# Fitting a nanobody to a helical surface of a DUF1858 protein

A surface that mixes nonpolar and charged side chains poses a double problem: a binder must shield the nonpolar groups from water while leaving the charges solvated or paired. The site considered here, on a DUF1858 domain-containing protein from Evtepia, is such a surface. Its helices and loops present isoleucine, leucine, alanine and tyrosine alongside lysine and arginine.

Target sequence: MDLRNNQITVRELLADPKARQVLARQFPQVINRPIVAKSGSMTLDKAMKLGAAYVPKRVIQETLEELRRL

Starting nanobody (VHH): QVQLQESGGGLVQAGGSLRLSCAASGSSFSINGAGWYRQAPGKEREFVAAITDDGITSYRDSVKGRFTISRDNAKNTVYLQMNSLKPEDTAVYYCAAVLQVDSDLELYWGQGTQVTVSS

Predicted complex (target, then binder):
């Protein structure tokens, strides 16, 4: 899918069933946390920067690659 | 201003233990998630452990069973208990945390604490 230079929002990603499934597989510990529900207007770019507190860099990179292929 | 300060590093013999602390200080905020990273000389900074706001933990494979991440929300502090230390655990350890200040989420890093494990 087109990520618009990672400016796609968390809300837009969660509204896409395939993208939501990728996020749930790659971030199983955080996908259902209040921080995600409150972050709908956050861009993917910012979400990746914050992701460093939760997951290794490899998981972030794999997620981006999978999202781009959708 | 929000700051993260690591402490508890030092020199320890192989097989020994250390407990690292990461204290968040500043005006009104809450810790959403936090993790520990480490960096040895000449290597990239690598993920060690993370903990979510409701206490779900994850670990780098090489530290599972030896390291335990925990948090004390009342003290705005995150801990890394390091047991069965090995020379390959030698690194500068960095705390990272996502803090919520008002409606904003931001990632903060500490300045690092040295851990040295001698054989």

Every structure and binding outcome below comes from computation, with nothing measured. Residues are numbered sequentially along each chain, without an antibody numbering scheme.

In the starting model, all three binding loops (CDR1, CDR2 and CDR3) meet the target. The framework also contributes: binder Y37 hydrogen bonds to the backbone of target A52 and V55, and binder F47 rests against target V55 and P56. Each variant is built on, and compared with, the best design so far, called the template. Substitutions always refer to the binder.

## The loops around target Y54 and Q29

The first variant is G33N/V98I. In CDR1, the backbone of binder G33 hydrogen bonds to target Y54, while V98 in CDR3 lies against target L50 and Y54. The variant is predicted to bind far worse. It yields no reliable bound arrangement, so its contacts cannot be read. Both substitutions add bulk near the same tyrosine, which makes crowding plausible.

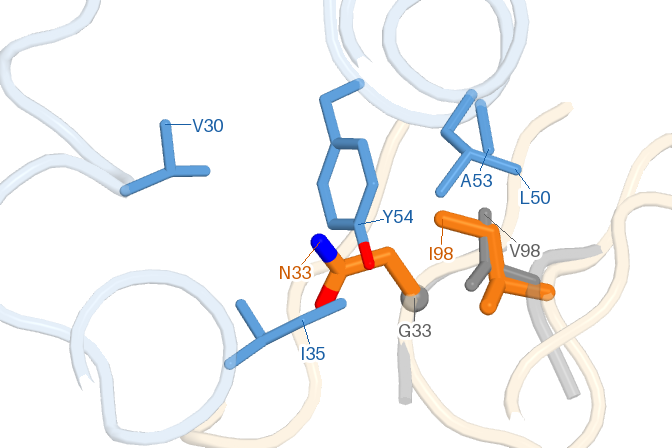
G33N/V98I is laid onto the template's pose, with old side chains gray, new ones orange, and target residues, including L50 and Y54, blue. Only one of the repeated predictions is pictured each time, with dashes for its possible hydrogen bonds; the text follows the consensus of the predictions, so the two can differ.

I56G/S103D removes a CDR2 side chain that only grazes target Q29 and adds an acid at a CDR3 position with no lasting contact. This variant is predicted to bind better and becomes the template. Neither new residue holds a steady contact, but binder T52 now leans on target Y54. Glycine may let CDR2 settle differently, or aspartate may complement the basic site; their effects cannot be separated.

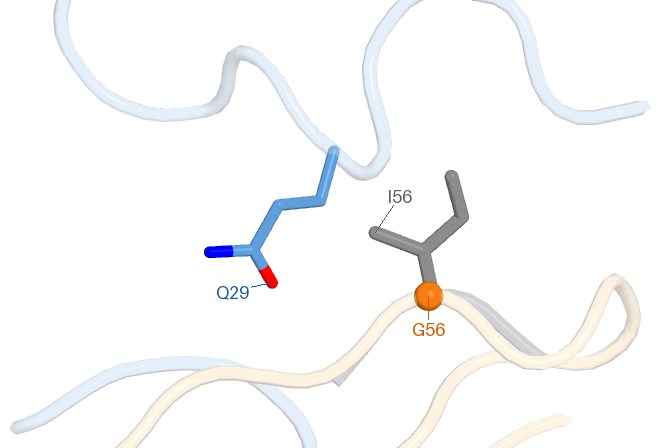
I56G is shown beside target Q29.

In S58F/V98I, an aromatic ring replaces a CDR2 serine that brushes target Q29 and Y54, and the valine against target L50 and Y54 grows by one carbon. The pair is predicted to bind worse. Binder F58 meets target Q29 and V30, I98 adds target A53, and F47 reaches target Y54. However, binder N32 loses a hydrogen bond to target Y54, F47 leaves target V55, and T52 leaves target Q29. The larger residues seem to gain contacts by displacing existing ones.

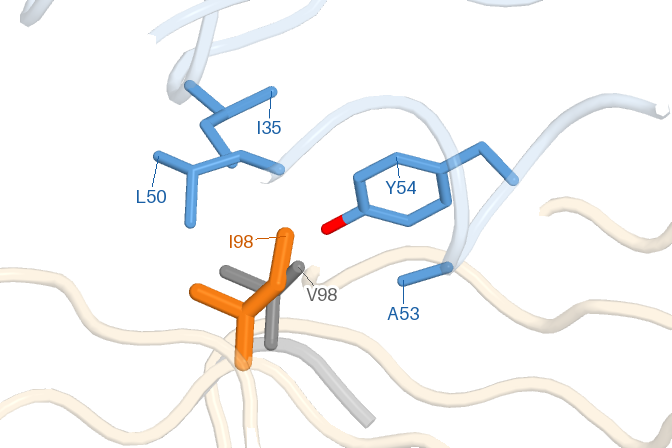
V98I is shown among target I35, L50, A53 and Y54.

G33E/V98A puts an acid in place of the glycine bonded to target Y54 and shrinks the valine touching target L50 and Y54. Predicted binding is far worse, and no dependable complex emerges. A buried charge at binder position 33, lost packing at 98, or both could be responsible.

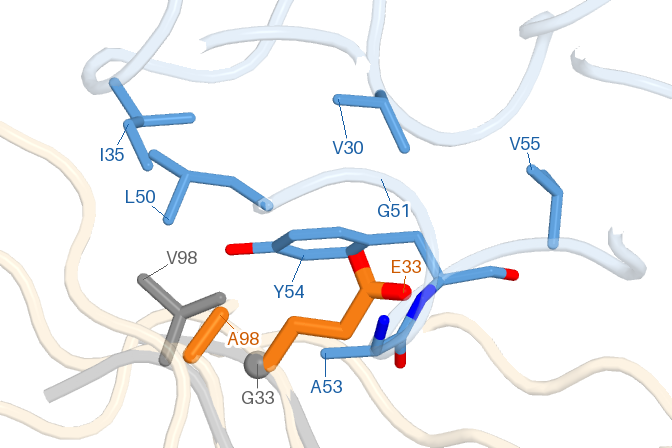
G33E/V98A is overlaid on the template's pose near target I35, L50 and Y54.

D54E/S58E changes CDR2 alone. Binder D54 lies against target R33 in a salt bridge, whereas S58 has only glancing contact with target Q29 and Y54. The variant is predicted to bind far worse, with no well-defined placement. Glutamate keeps the charge of aspartate but alters its reach, and at position 58 it may bring a charge too near nonpolar surface.

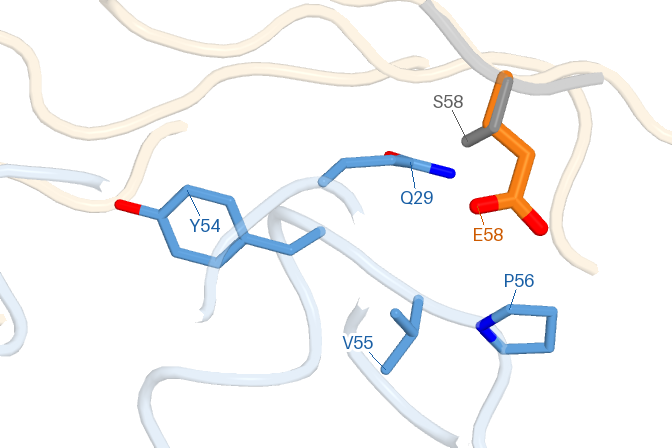
S58E is overlaid on the template's pose beside target Q29, Y54, V55 and P56.

G35Q/T57L alters two lightly engaged binder residues: G35 in CDR1 skims target A53, and T57 in CDR2 skims target Q29. Here the prediction is much worse binding. The complex cannot be modelled with confidence. A light contact need not mean spare room, and glutamine may not fit where glycine does, although the leucine could also contribute.

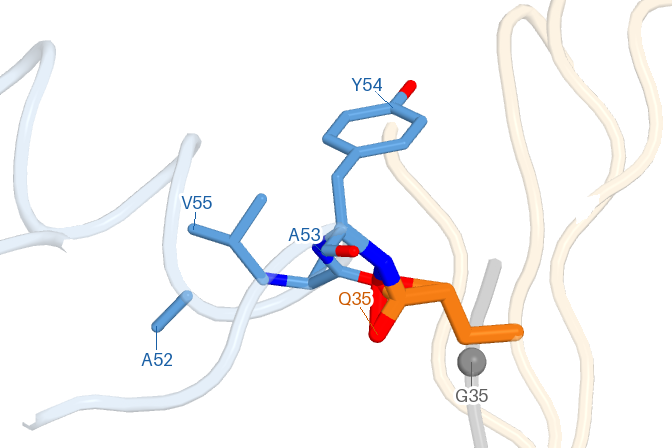
G35Q is shown with target A52, A53, Y54 and V55.

## The flanks at target K46 and R33

L105P acts on a CDR3 leucine whose side chain covers target I35, M42 and L50 and whose backbone hydrogen bonds to target K46. On this template, the proline variant is predicted to bind far worse. No trustworthy complex is available to explain why. Proline restricts backbone shape, which may be costly in this particular sequence context.

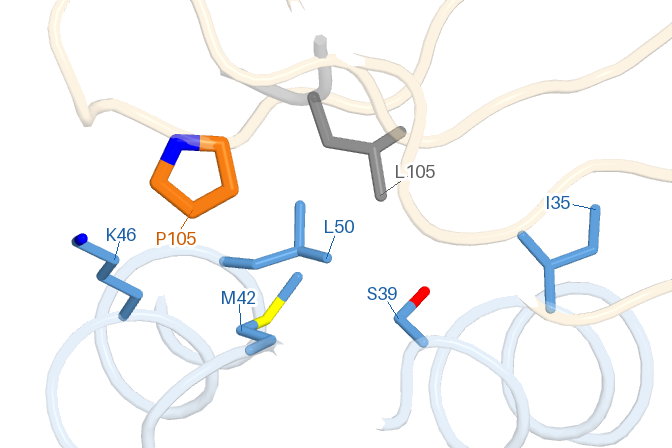
L105P is shown with target I35, M42, K46 and L50.

D53K/D54K reverses the charge of neighboring CDR2 aspartates, each paired with target R33 in the template. The result is far worse predicted binding, without a credible docked structure. Repulsion between the lysines and the arginine is a natural inference, though it does not establish which position matters more.

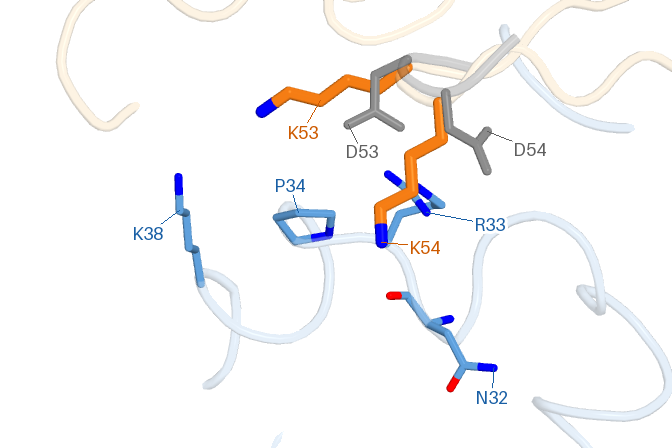
D53K/D54K is overlaid on the template's pose near target R33, P34 and K38.

S28D/S58N replaces a CDR1 serine that makes no stable contact and the CDR2 serine at the edge of target Q29 and Y54. The variant is predicted to bind about as well as the template, which is retained. Binder N58 hydrogen bonds to the backbone of target Y54, while D28 finds no partner. The new bond may only repay the cost of taking its polar groups out of water.

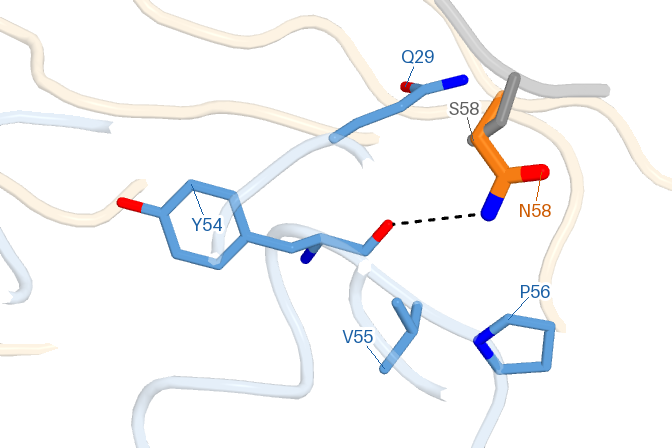
S58N is shown beside target Q29, Y54, V55 and P56.

## The nonpolar patch from target A53 to I35

A34Y/D54Y places tyrosines at binder A34, which just reaches target A53, and binder D54, which pairs with target R33. This combination is predicted to bind far worse and has no reliable pose. A large ring may be hard to house at either position, and the outcome cannot be assigned to the missing salt bridge.

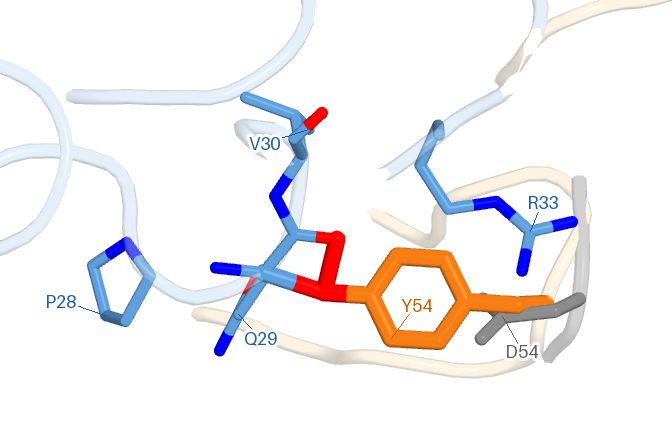
D54Y is shown with target P28, Q29, V30 and R33.

V98M changes only the CDR3 valine seated on target L50 and Y54. That is enough to make predicted binding far worse. Although no convincing complex results, the effect belongs to one position. Together with the isoleucine and alanine variants, it suggests a space suited to valine's short, branched shape, where hydrophobicity alone is insufficient.

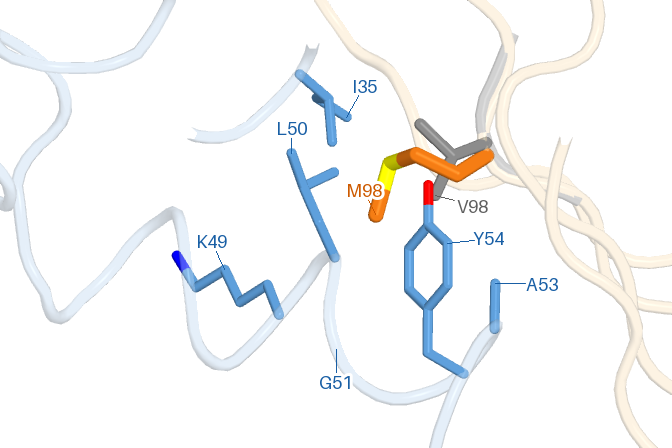
V98M is overlaid on the template's pose among target I35, L50, A53 and Y54.

N32V/D53A removes polar groups from two loops. Binder N32 touches target I35 and hydrogen bonds to target Y54, and binder D53 pairs with target R33. The variant is predicted to bind far worse, and its placement is uncertain. Neither new side chain can reproduce the old polar interaction. Losing the D53 charge is one plausible cause, but it is not tested alone.

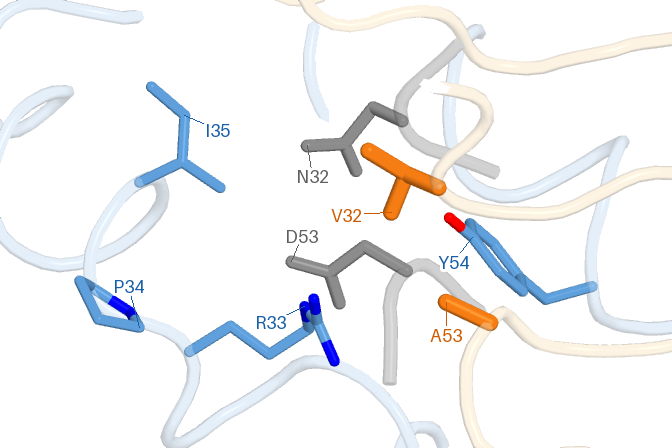
N32V/D53A is shown with target R33, P34, I35 and Y54.

N32E/L105Y exchanges that same asparagine for an acid and puts a ring in place of the leucine on target I35, M42 and L50. Predicted binding is better, so both substitutions enter the template. Binder E32 only brushes target I35 and Y54. Binder Y105 keeps target I35, M42 and the backbone bond to K46, but not L50, and framework F47 gains target Y54. The local contacts do not readily explain the gain; a small shift in seating or added negative charge may contribute.

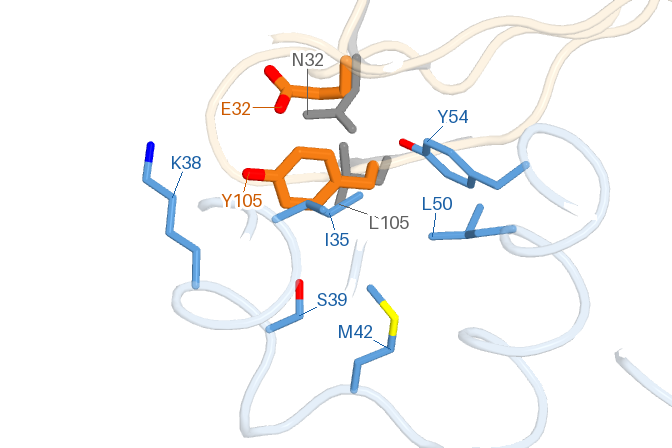
N32E/L105Y is shown among target I35, K38, M42, L50 and Y54.

A50D/Y105R introduces charges at binder A50, which sits against target Y54, and at Y105, which covers target I35 and M42. The variant is predicted to bind far worse, with no clear binding mode. Aspartate may be buried without a partner, and arginine may be unwelcome near the target's lysines.

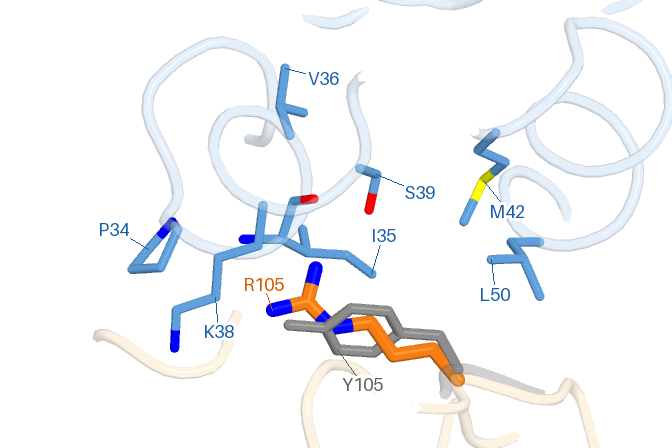
Y105R is overlaid on the template's pose near target I35, K38, M42 and L50.

## The rim at target R33, K38 and M42

Q100D/Y105L adds an acid at a CDR3 position without a steady partner and restores leucine in place of the tyrosine on target I35 and M42. Predicted binding is essentially unchanged, and the template stands. Binder D100 and E32 both form salt bridges with target K38, while L105 keeps the tyrosine's contacts. Exposed ion pairs often yield little because water already solvates them well, which may apply here.

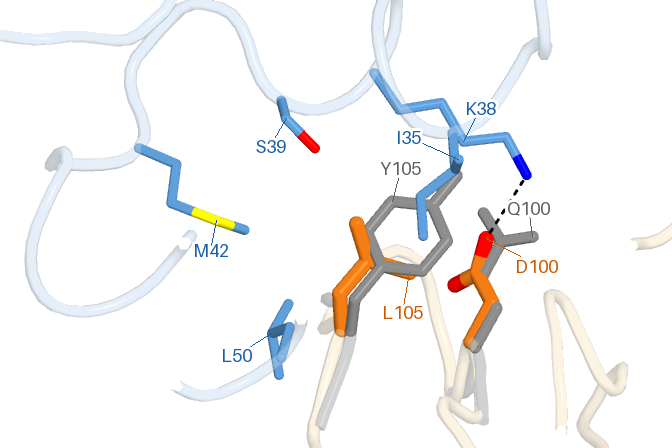
Q100D/Y105L is shown with target I35, K38, M42 and L50.

D54G deletes the CDR2 side chain that lies along target R33 and pairs with its charge. The variant is predicted to bind better and becomes the template. Binder G54 scarcely reaches the arginine, so direct contacts do not explain the improvement. Glycine may permit a more relaxed turn while binder D53 continues to supply a salt bridge. The earlier losses involving position 54 therefore probably reflect the incoming residues or their companion substitutions.

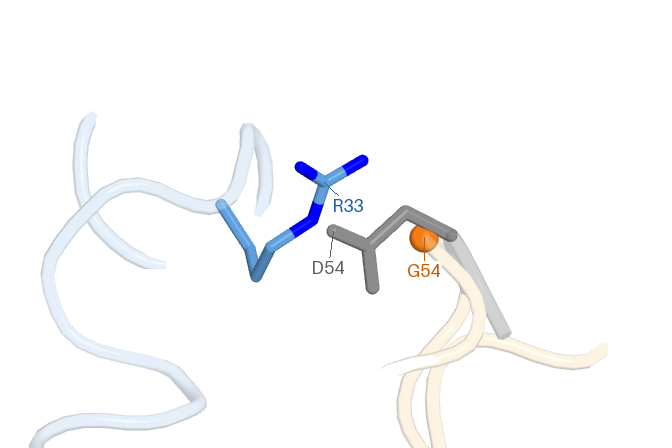
D54G is shown beside target R33.

Y105L, now alone, replaces the tyrosine that contacts target I35 and M42 and bonds through its backbone to target K46. The variant is predicted to bind about equally well and is not carried forward. Leucine preserves those contacts. Binder E32 and Q100 gain polar interactions with target K38, and L107 meets target A53, but D104 loses its salt bridge to target K46. These changes may offset one another, and the ring appears dispensable.

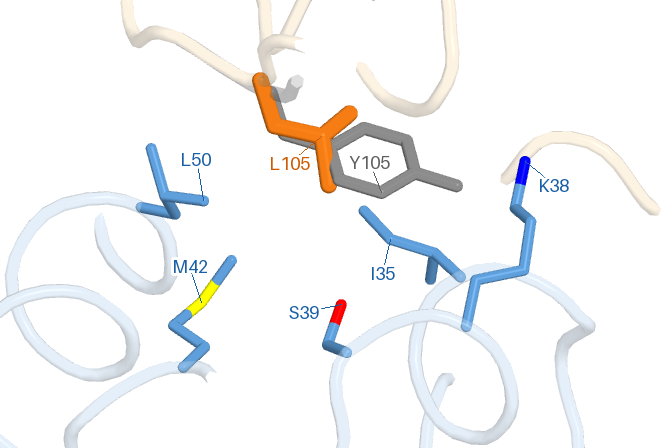
Y105L is shown among target I35, K38, S39, M42 and L50.

Y105P puts proline in place of the same tyrosine on target I35 and M42. Predicted binding stays about level, and the template is kept. Binder P105 covers target I35, M42 and L50 and retains the backbone bond to K46, presumably through its carbonyl, since proline has no amide hydrogen. Unlike the earlier L105P variant, this one carries E32 and G54, so tolerance of proline appears to depend on the other loops.

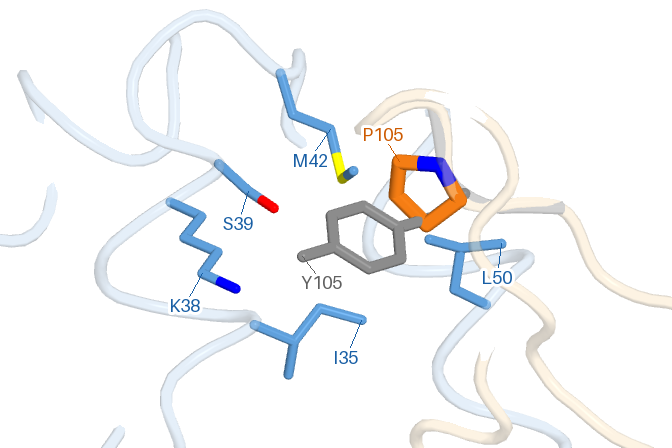
Y105P is shown among target I35, K38, S39, M42 and L50.

## The interface as a whole

The best design in the series carries N32E/D54G/I56G/S103D/L105Y. It is predicted to bind far better than the starting nanobody, with moderate confidence in the modelled interface.

Final sequence: QVQLQESGGGLVQAGGSLRLSCAASGSSFSIEGAGWYRQAPGKEREFVAAITDGGGTSYRDSVKGRFTISRDNAKNTVYLQMNSLKPEDTAVYYCAAVLQVDDDYELYWGQGTQVTVSS

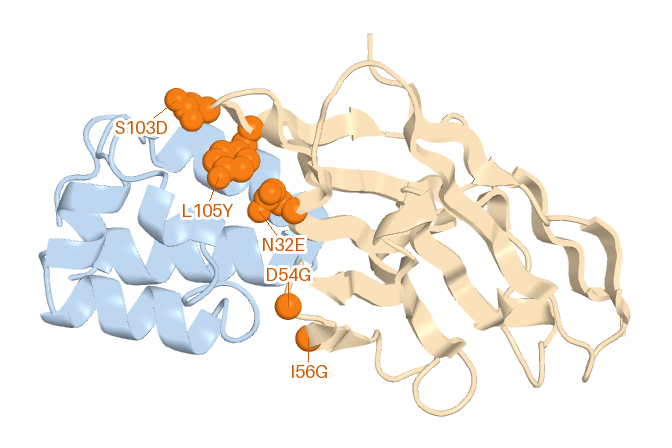
The whole final complex is shown with the target pale blue, the binder pale orange, and side chains that differ from the start as orange spheres.

The predictions favor a close-fitting center around target L50 and Y54. Binder G33 supplies a backbone hydrogen bond, compact A50 and T52 lie against the tyrosine, and V98 rests on the leucine. Framework Y37 and F47 add aromatic packing, although neither is varied. Methionine at binder position 98 is strongly disfavored. Bulk or charge at binder positions 33 to 35, 50 and 58 also looks risky, though that evidence comes from paired substitutions.

At the rim, the models favor acids facing the target's bases: binder D53 with target R33, and binder D104 and E106 with target K46. Variants that add positive residues at this rim fare poorly, yet extra salt bridges to target K38 bring no evident predicted gain. In CDR2, glycine is favored at position 54 and, together with D103 in CDR3, at position 56, while the backbone of T57 bonds to target Q29. Binder position 105 is best given a side chain that covers target I35 and M42 while its backbone bonds to target K46. Tyrosine and leucine are predicted to serve about equally, and proline matches them only in the background containing E32 and G54.